The starting design was a 65-residue minibinder modelled against signal peptidase I from Mycobacteriaceae. Its first helix lay across the target, with a strand and tail alongside. All structures and binding outcomes described here were predicted by computation, not measured.

Target sequence: MSYDIEFWRTEPAEGLNDPNIYRPFKTSSTLSQKVVDFMEEPDVLALAEGYEISDATTGIQLRYTRDAVVIHISYGHKDDPDSVIQTAYAIAKIVEHETGLTGYDPQIEERTGATQRAVEAYRYGIEMTQQVATNS

Starting binder: MARRRRRRRRREARRRRLFWAFVRRLIRILRRRGYTVLVVPAPDGSVMLIYRDPSGDVHVRKLTP

Backbone model:
């Protein structure tokens, strides 16, 4: 279980049948390039119609396909929670800009951007993950 | 003295909110993976999750705020 950032489609406006409006991942090469440039030496894995871009230093992974975008944050990199969340939220802004999707943080049940609340939630998730791992 | 009690109550309220958000997210993940999930809250604020995987095995987990 990880700290996840989700990305939701905005409701379609007029032009519901326009395939270019409903292909949010046509910028997939641009998105991957911008995230790779932002991360220091990430691991990049090509998927069928997308990428998985992982930064082992922060434990942050961006995964996207034509249909979905998710940022996963490992609870195992607990030494600098503030920096980890700030980095993940910066990547989320890149995703929003490149795709037009809306970033959502289900751990605090808000749109991305509430950094202090997200840091508190990340620290809490580290504690709760210990409970789940050790309890029967 | 009153300020210390208000700060403690606010911290406890934030912790309870984070706890339920975590529980709701875990339930959503389990259901998306095909589990049937029963949630049993207790008066002390803990929650027991009872869930059955698609093979029929039953799991019980107690979560504490």

The binder's L18, F19 and F22 rested on a target helix between E120 and M128, while its F22, R25, L26 and I29 gathered around the target's M1. Binder arginines paired with acidic residues flanking this patch. The best design at any point, called the template, was the basis for the next variant.

## Variant 1: L18V+F19L+K62H

Binder L18 touched the target's E120, A121 and Y124, F19 touched its Y124 and M128, and the K62 backbone hydrogen-bonded to its N135. The variant was expected to be a far weaker binder and could not be placed reliably. Shrinking adjacent hydrophobic residues may have loosened the interface, though no single edit could be blamed.

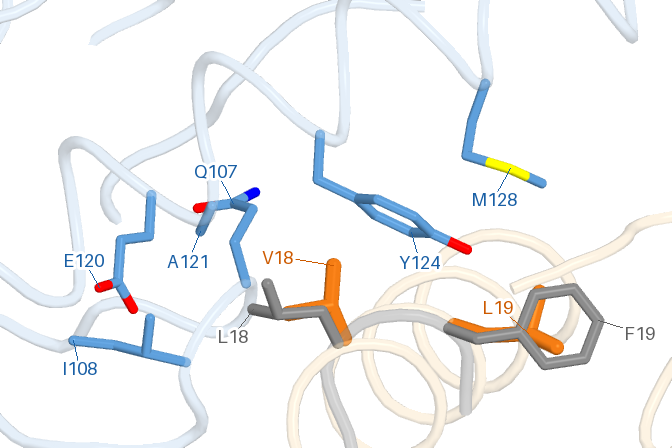
L18V and F19L are overlaid on the template's pose near target A121, Y124 and M128, with old side chains gray, new ones orange and target residues blue. Each close-up shows one of several predicted models, with close polar atoms joined by dashes; the text goes by what most predictions agree on, which may be fewer bonds.

## Variant 2: R15N

Binder R15 lay against target Y124 and formed a salt bridge with E127. A weaker binder was expected, and its pose was uncertain. Short, neutral asparagine probably could not replace arginine's reach or charge.

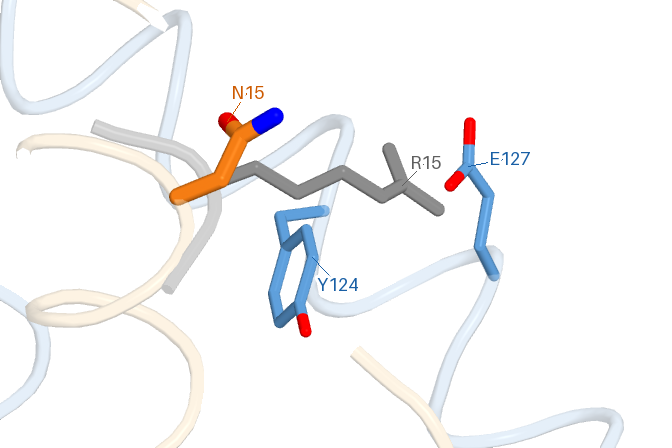
R15N is shown with target Y124 and E127.

## Variant 3: R25T+R28K+L63V

Binder R25 touched the target's M1 and Q107, paired with D4 and hydrogen-bonded to the S2 backbone. R28 paired with target E6, and L63 touched target M128. This combination was expected to bind far more weakly, with no dependable pose. Losing the well-connected R25 was a plausible cause, but that edit was never tested alone.

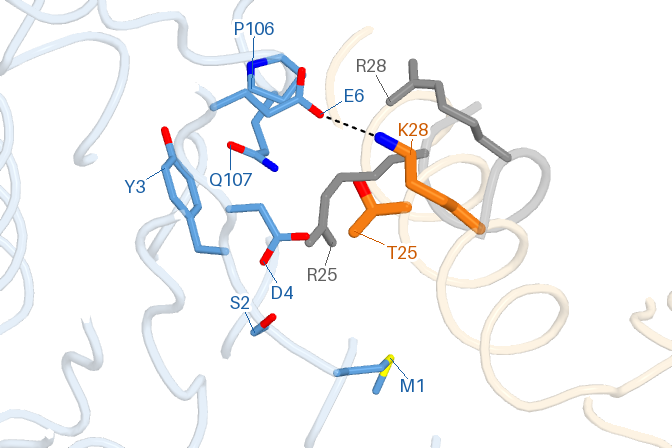
R25T and R28K appear beside target M1, D4, E6 and Q107.

## Variant 4: A21I

Binder A21 only grazed the target's P106, Q107 and E109. With isoleucine, the design was expected to be a stronger binder, and it became the template. I21 settled against target Q107 and E109, probably filling space that alanine left open. Elsewhere, binder R17 gained a salt bridge to target E109 and R61 a hydrogen bond to the target's N135 backbone, while R25 lost its bond to target S2.

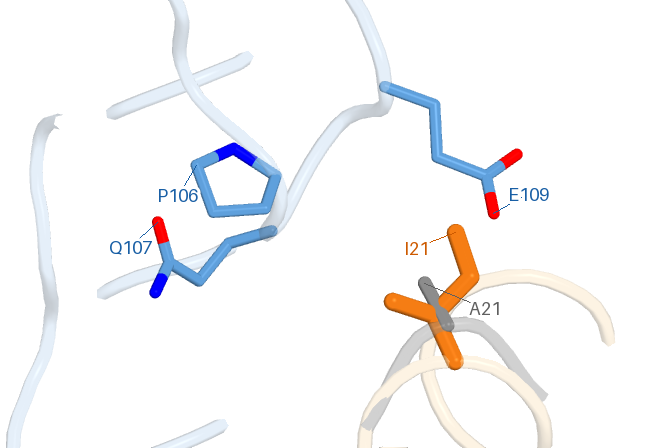
A21I is shown with target P106, Q107 and E109.

## Variant 5: K62H

In the template, K62 made only glancing contact with target Q131 and N135. The variant was expected to bind about equally well and was not kept. H62 hydrogen-bonded to target N135 through its backbone, which suggested that the side chain mattered little.

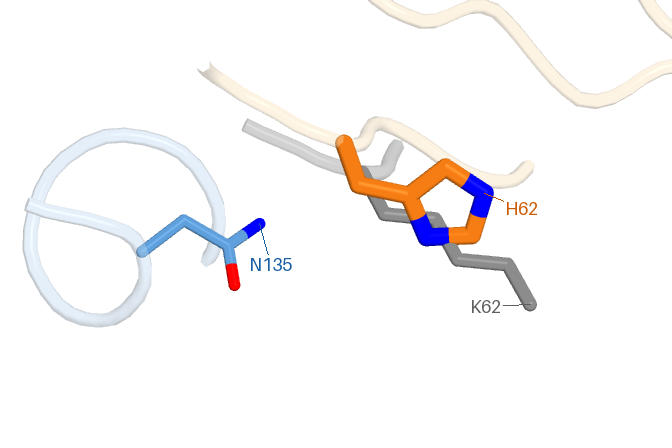
K62H appears next to target N135.

## Variant 6: L18G

This edit removed the binder side chain resting on target E120, A121 and Y124. The result was expected to be a far weaker binder, and no reliable placement emerged. Glycine likely left a cavity and may also have destabilized the helix.

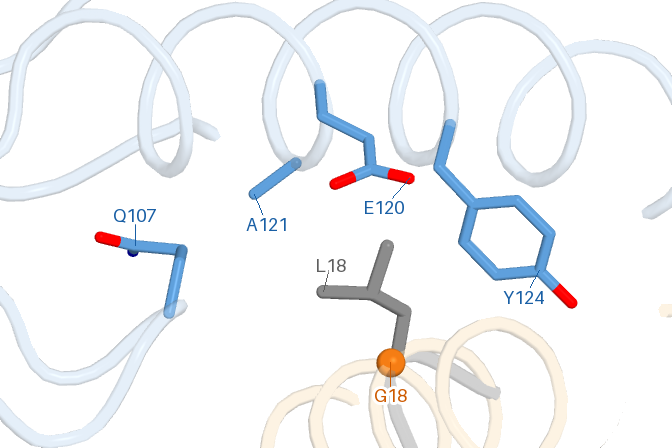
L18G is overlaid on the template's pose near target E120, A121 and Y124.

## Variant 7: L18S

Serine replaced the same leucine opposite target E120, A121 and Y124. Far weaker binding was again expected, without a clear pose. Together, the two substitutions suggested that this spot needed leucine's hydrophobic bulk.

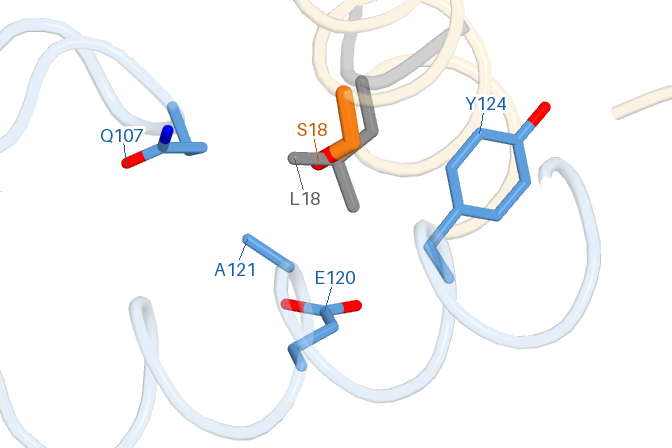
L18S is set on the template's pose beside target E120, A121 and Y124.

## Variant 8: F22L

The binder's F22 ring lay against target M1, G125 and M128. Leucine was expected to make a far weaker binder, whose position remained unresolved. A glycine such as target G125 leaves a hollow on a helix surface, which a broad ring may have covered better than leucine could.

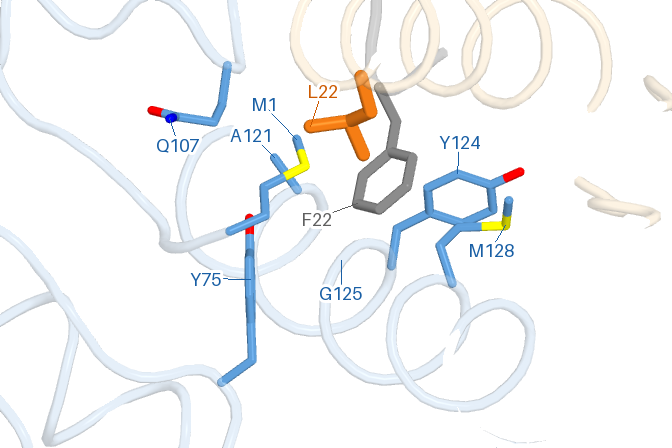
F22L is overlaid on the template's pose near target M1, G125 and M128.

## Variant 9: R15I+I21S+R24Y

Binder R15 engaged target Y124 and E127, I21 touched target Q107 and E109, and R24 paired with that same glutamate. The variant was expected to be a far weaker binder and had no trustworthy pose. Lost salt bridges and reduced packing could both have contributed.

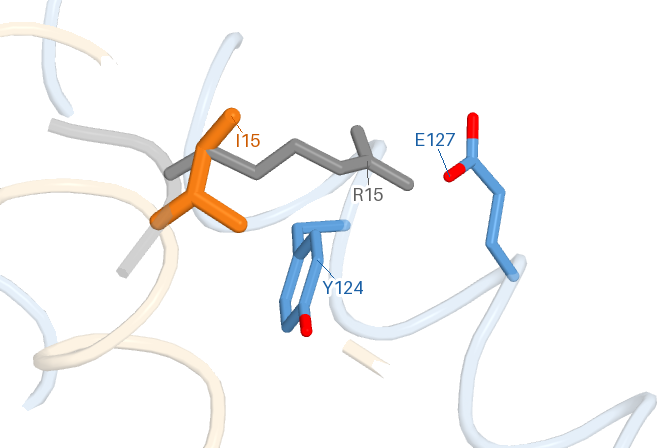
R15I is shown with target Y124 and E127.

## Variant 10: I21T

Binder I21 sat against target Q107 and E109. The threonine version was expected to be a weaker binder. T21 kept only the Q107 contact, while binder R17 lost its salt bridge to target E109 and R61 its contacts with target N135. Threonine is branched like isoleucine, but was probably too small or polar to fill the space.

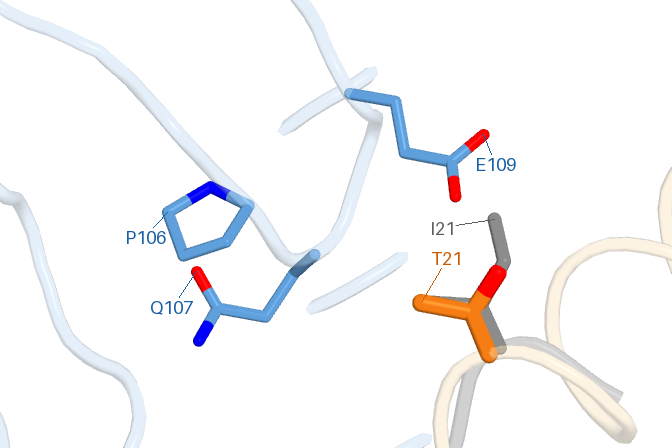
I21T appears beside target P106, Q107 and E109.

## Variant 11: F19L

Binder F19 spanned target Y124 and M128. On its own, this edit was expected to give a weaker binder. L19 still touched Y124 but no longer reached M128, suggesting that the ring helped bridge successive turns of the target helix.

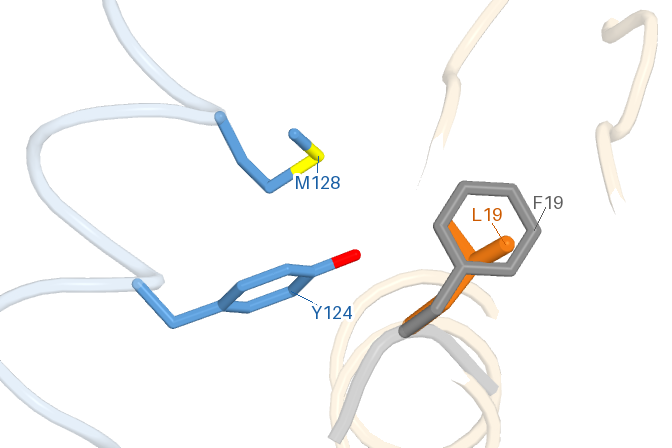
F19L is shown with target Y124 and M128.

## Variant 12: R14E

This edit reversed the charge of a binder residue paired with target E120. Binding was expected to be about unchanged, and the template stayed. E14 found a salt bridge with target R117 but lay near the like-charged E120, and binder R17 now sat near R117 too. Attraction and repulsion may have roughly balanced.

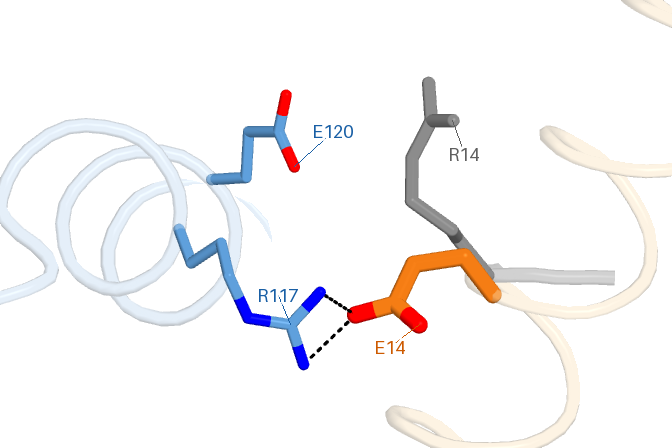
R14E appears with target R117 and E120.

## Variant 13: F22H

Histidine replaced the binder ring touching target M1, G125 and M128. A far weaker binder was expected, with no well-defined pose. Aromatic character alone seemed insufficient, as the smaller, more polar ring probably suited the target's methionines poorly.

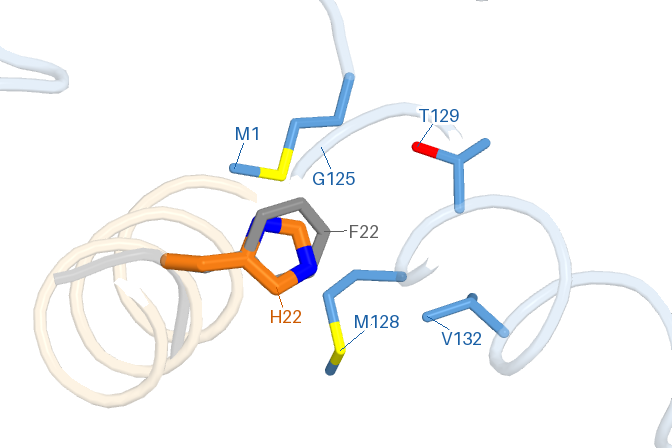
F22H is set on the template's pose among target M1, G125 and M128.

## Variant 14: L26W

Binder L26 touched target M1. The variant was expected to be a weaker binder. W26 kept that contact and added target V132, while binder R61 lost its hydrogen bond to the target's N135 backbone. The bulky indole may have disturbed its neighbours, though the contacts did not clearly explain the result.

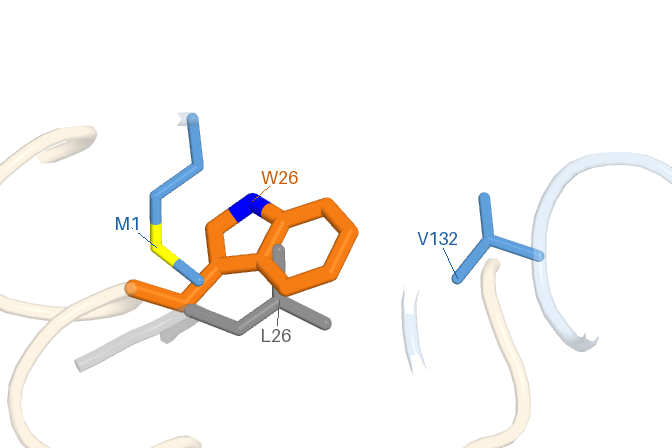
L26W is shown with target M1 and V132.

## Variant 15: I29F

Binder I29 also rested on target M1. Phenylalanine was expected to make a stronger binder, and the edit joined A21I in the template. F29 still touched only M1, but binder R25 gained contact with target P106, and L63 with target Q131. Aromatic rings often pack favorably against methionine, which may have helped here.

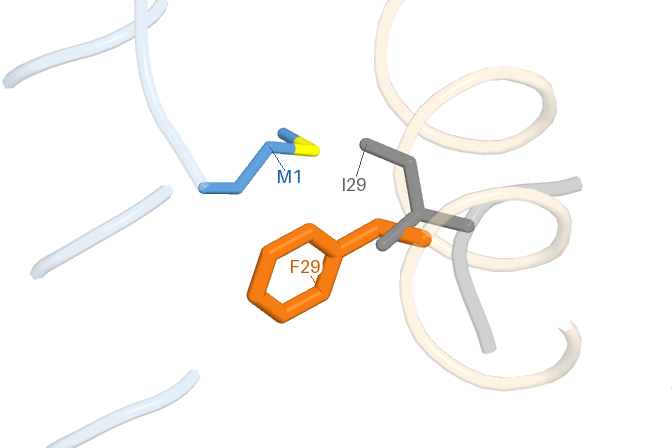
I29F appears beside target M1.

## Variant 16: F22W+L26F+R61M

Binder F22 touched target M1, G125 and M128, and L26 shared the M1 contact. Binder R61 lay against target N135 and hydrogen-bonded to the V132 backbone. The variant was expected to be a stronger binder, and all three edits were carried forward.

W22 touched target M1 and M128, F26 touched target M1, and M61 touched target N135, with all three also reaching target V132. Binder R25 gained packing with target M1, and T64 a hydrogen bond to target Q131. Binder R17 lost a bond to the target's I108 backbone, and L63 its contact with target Q131. A hydrophobic cluster around V132 was a likely benefit, but no edit could be credited separately.

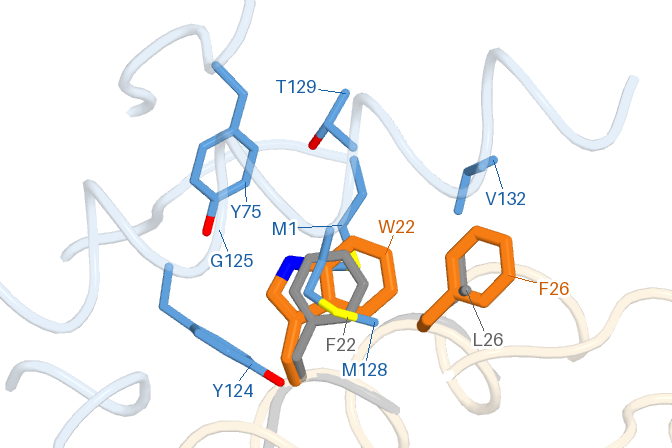
F22W and L26F are shown with target M1, M128 and V132.

## Variant 17: W22I+K62L+P65K

Binder W22 lay against target M1, M128 and V132, whereas K62 only brushed target Q131 and N135, and P65 target Y124. Far weaker binding was expected, and the pose was unresolved. Losing the ring was the likeliest cause, given F22L, although the other edits could have contributed.

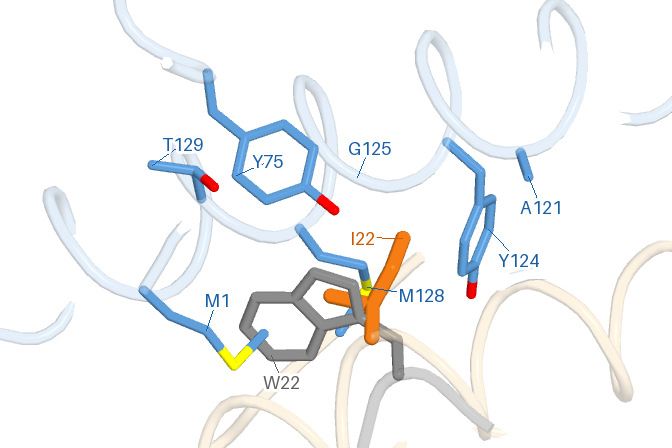
W22I is overlaid on the template's pose near target M1, G125 and M128.

## What the predictions favored

The best design was variant 16, carrying A21I+F22W+L26F+I29F+R61M. It was expected to be a far stronger binder than the start, and its interface was modelled with confidence.

Final binder: MARRRRRRRRREARRRRLFWIWVRRFIRFLRRRGYTVLVVPAPDGSVMLIYRDPSGDVHVMKLTP

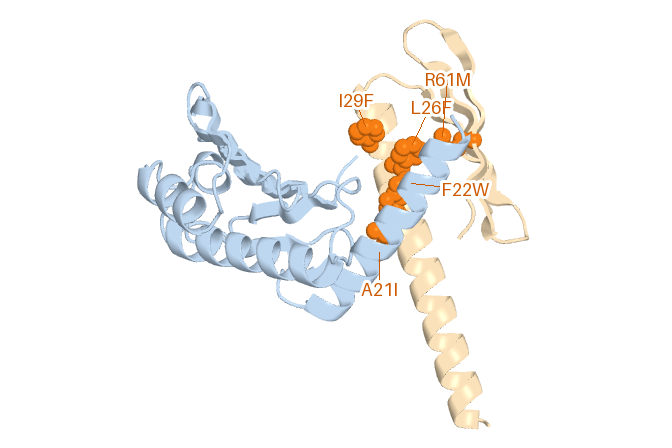
The final complex shows the target in pale blue and the binder in pale orange, with side chains changed from the start as orange spheres.

The predictions favored a bulky hydrophobic helix face against the target's M1 and its helix from A121 to V132. On the binder, this meant leucine at 18, phenylalanine at 19 and 29, isoleucine at 21, and a large aromatic ring at 22. Tryptophan at 22, phenylalanine at 26 and methionine at 61 were favored as a set.

Around that face, the predictions supported binder R15 opposite target E127. Support for R24 and R25, opposite target E109 and D4, came only from combined edits, while binder positions 14 and 62 each tolerated a substitution. The changes to avoid were smaller or more polar side chains at 18, 19, 21 and 22, loss of arginine at 15, and tryptophan alone at 26.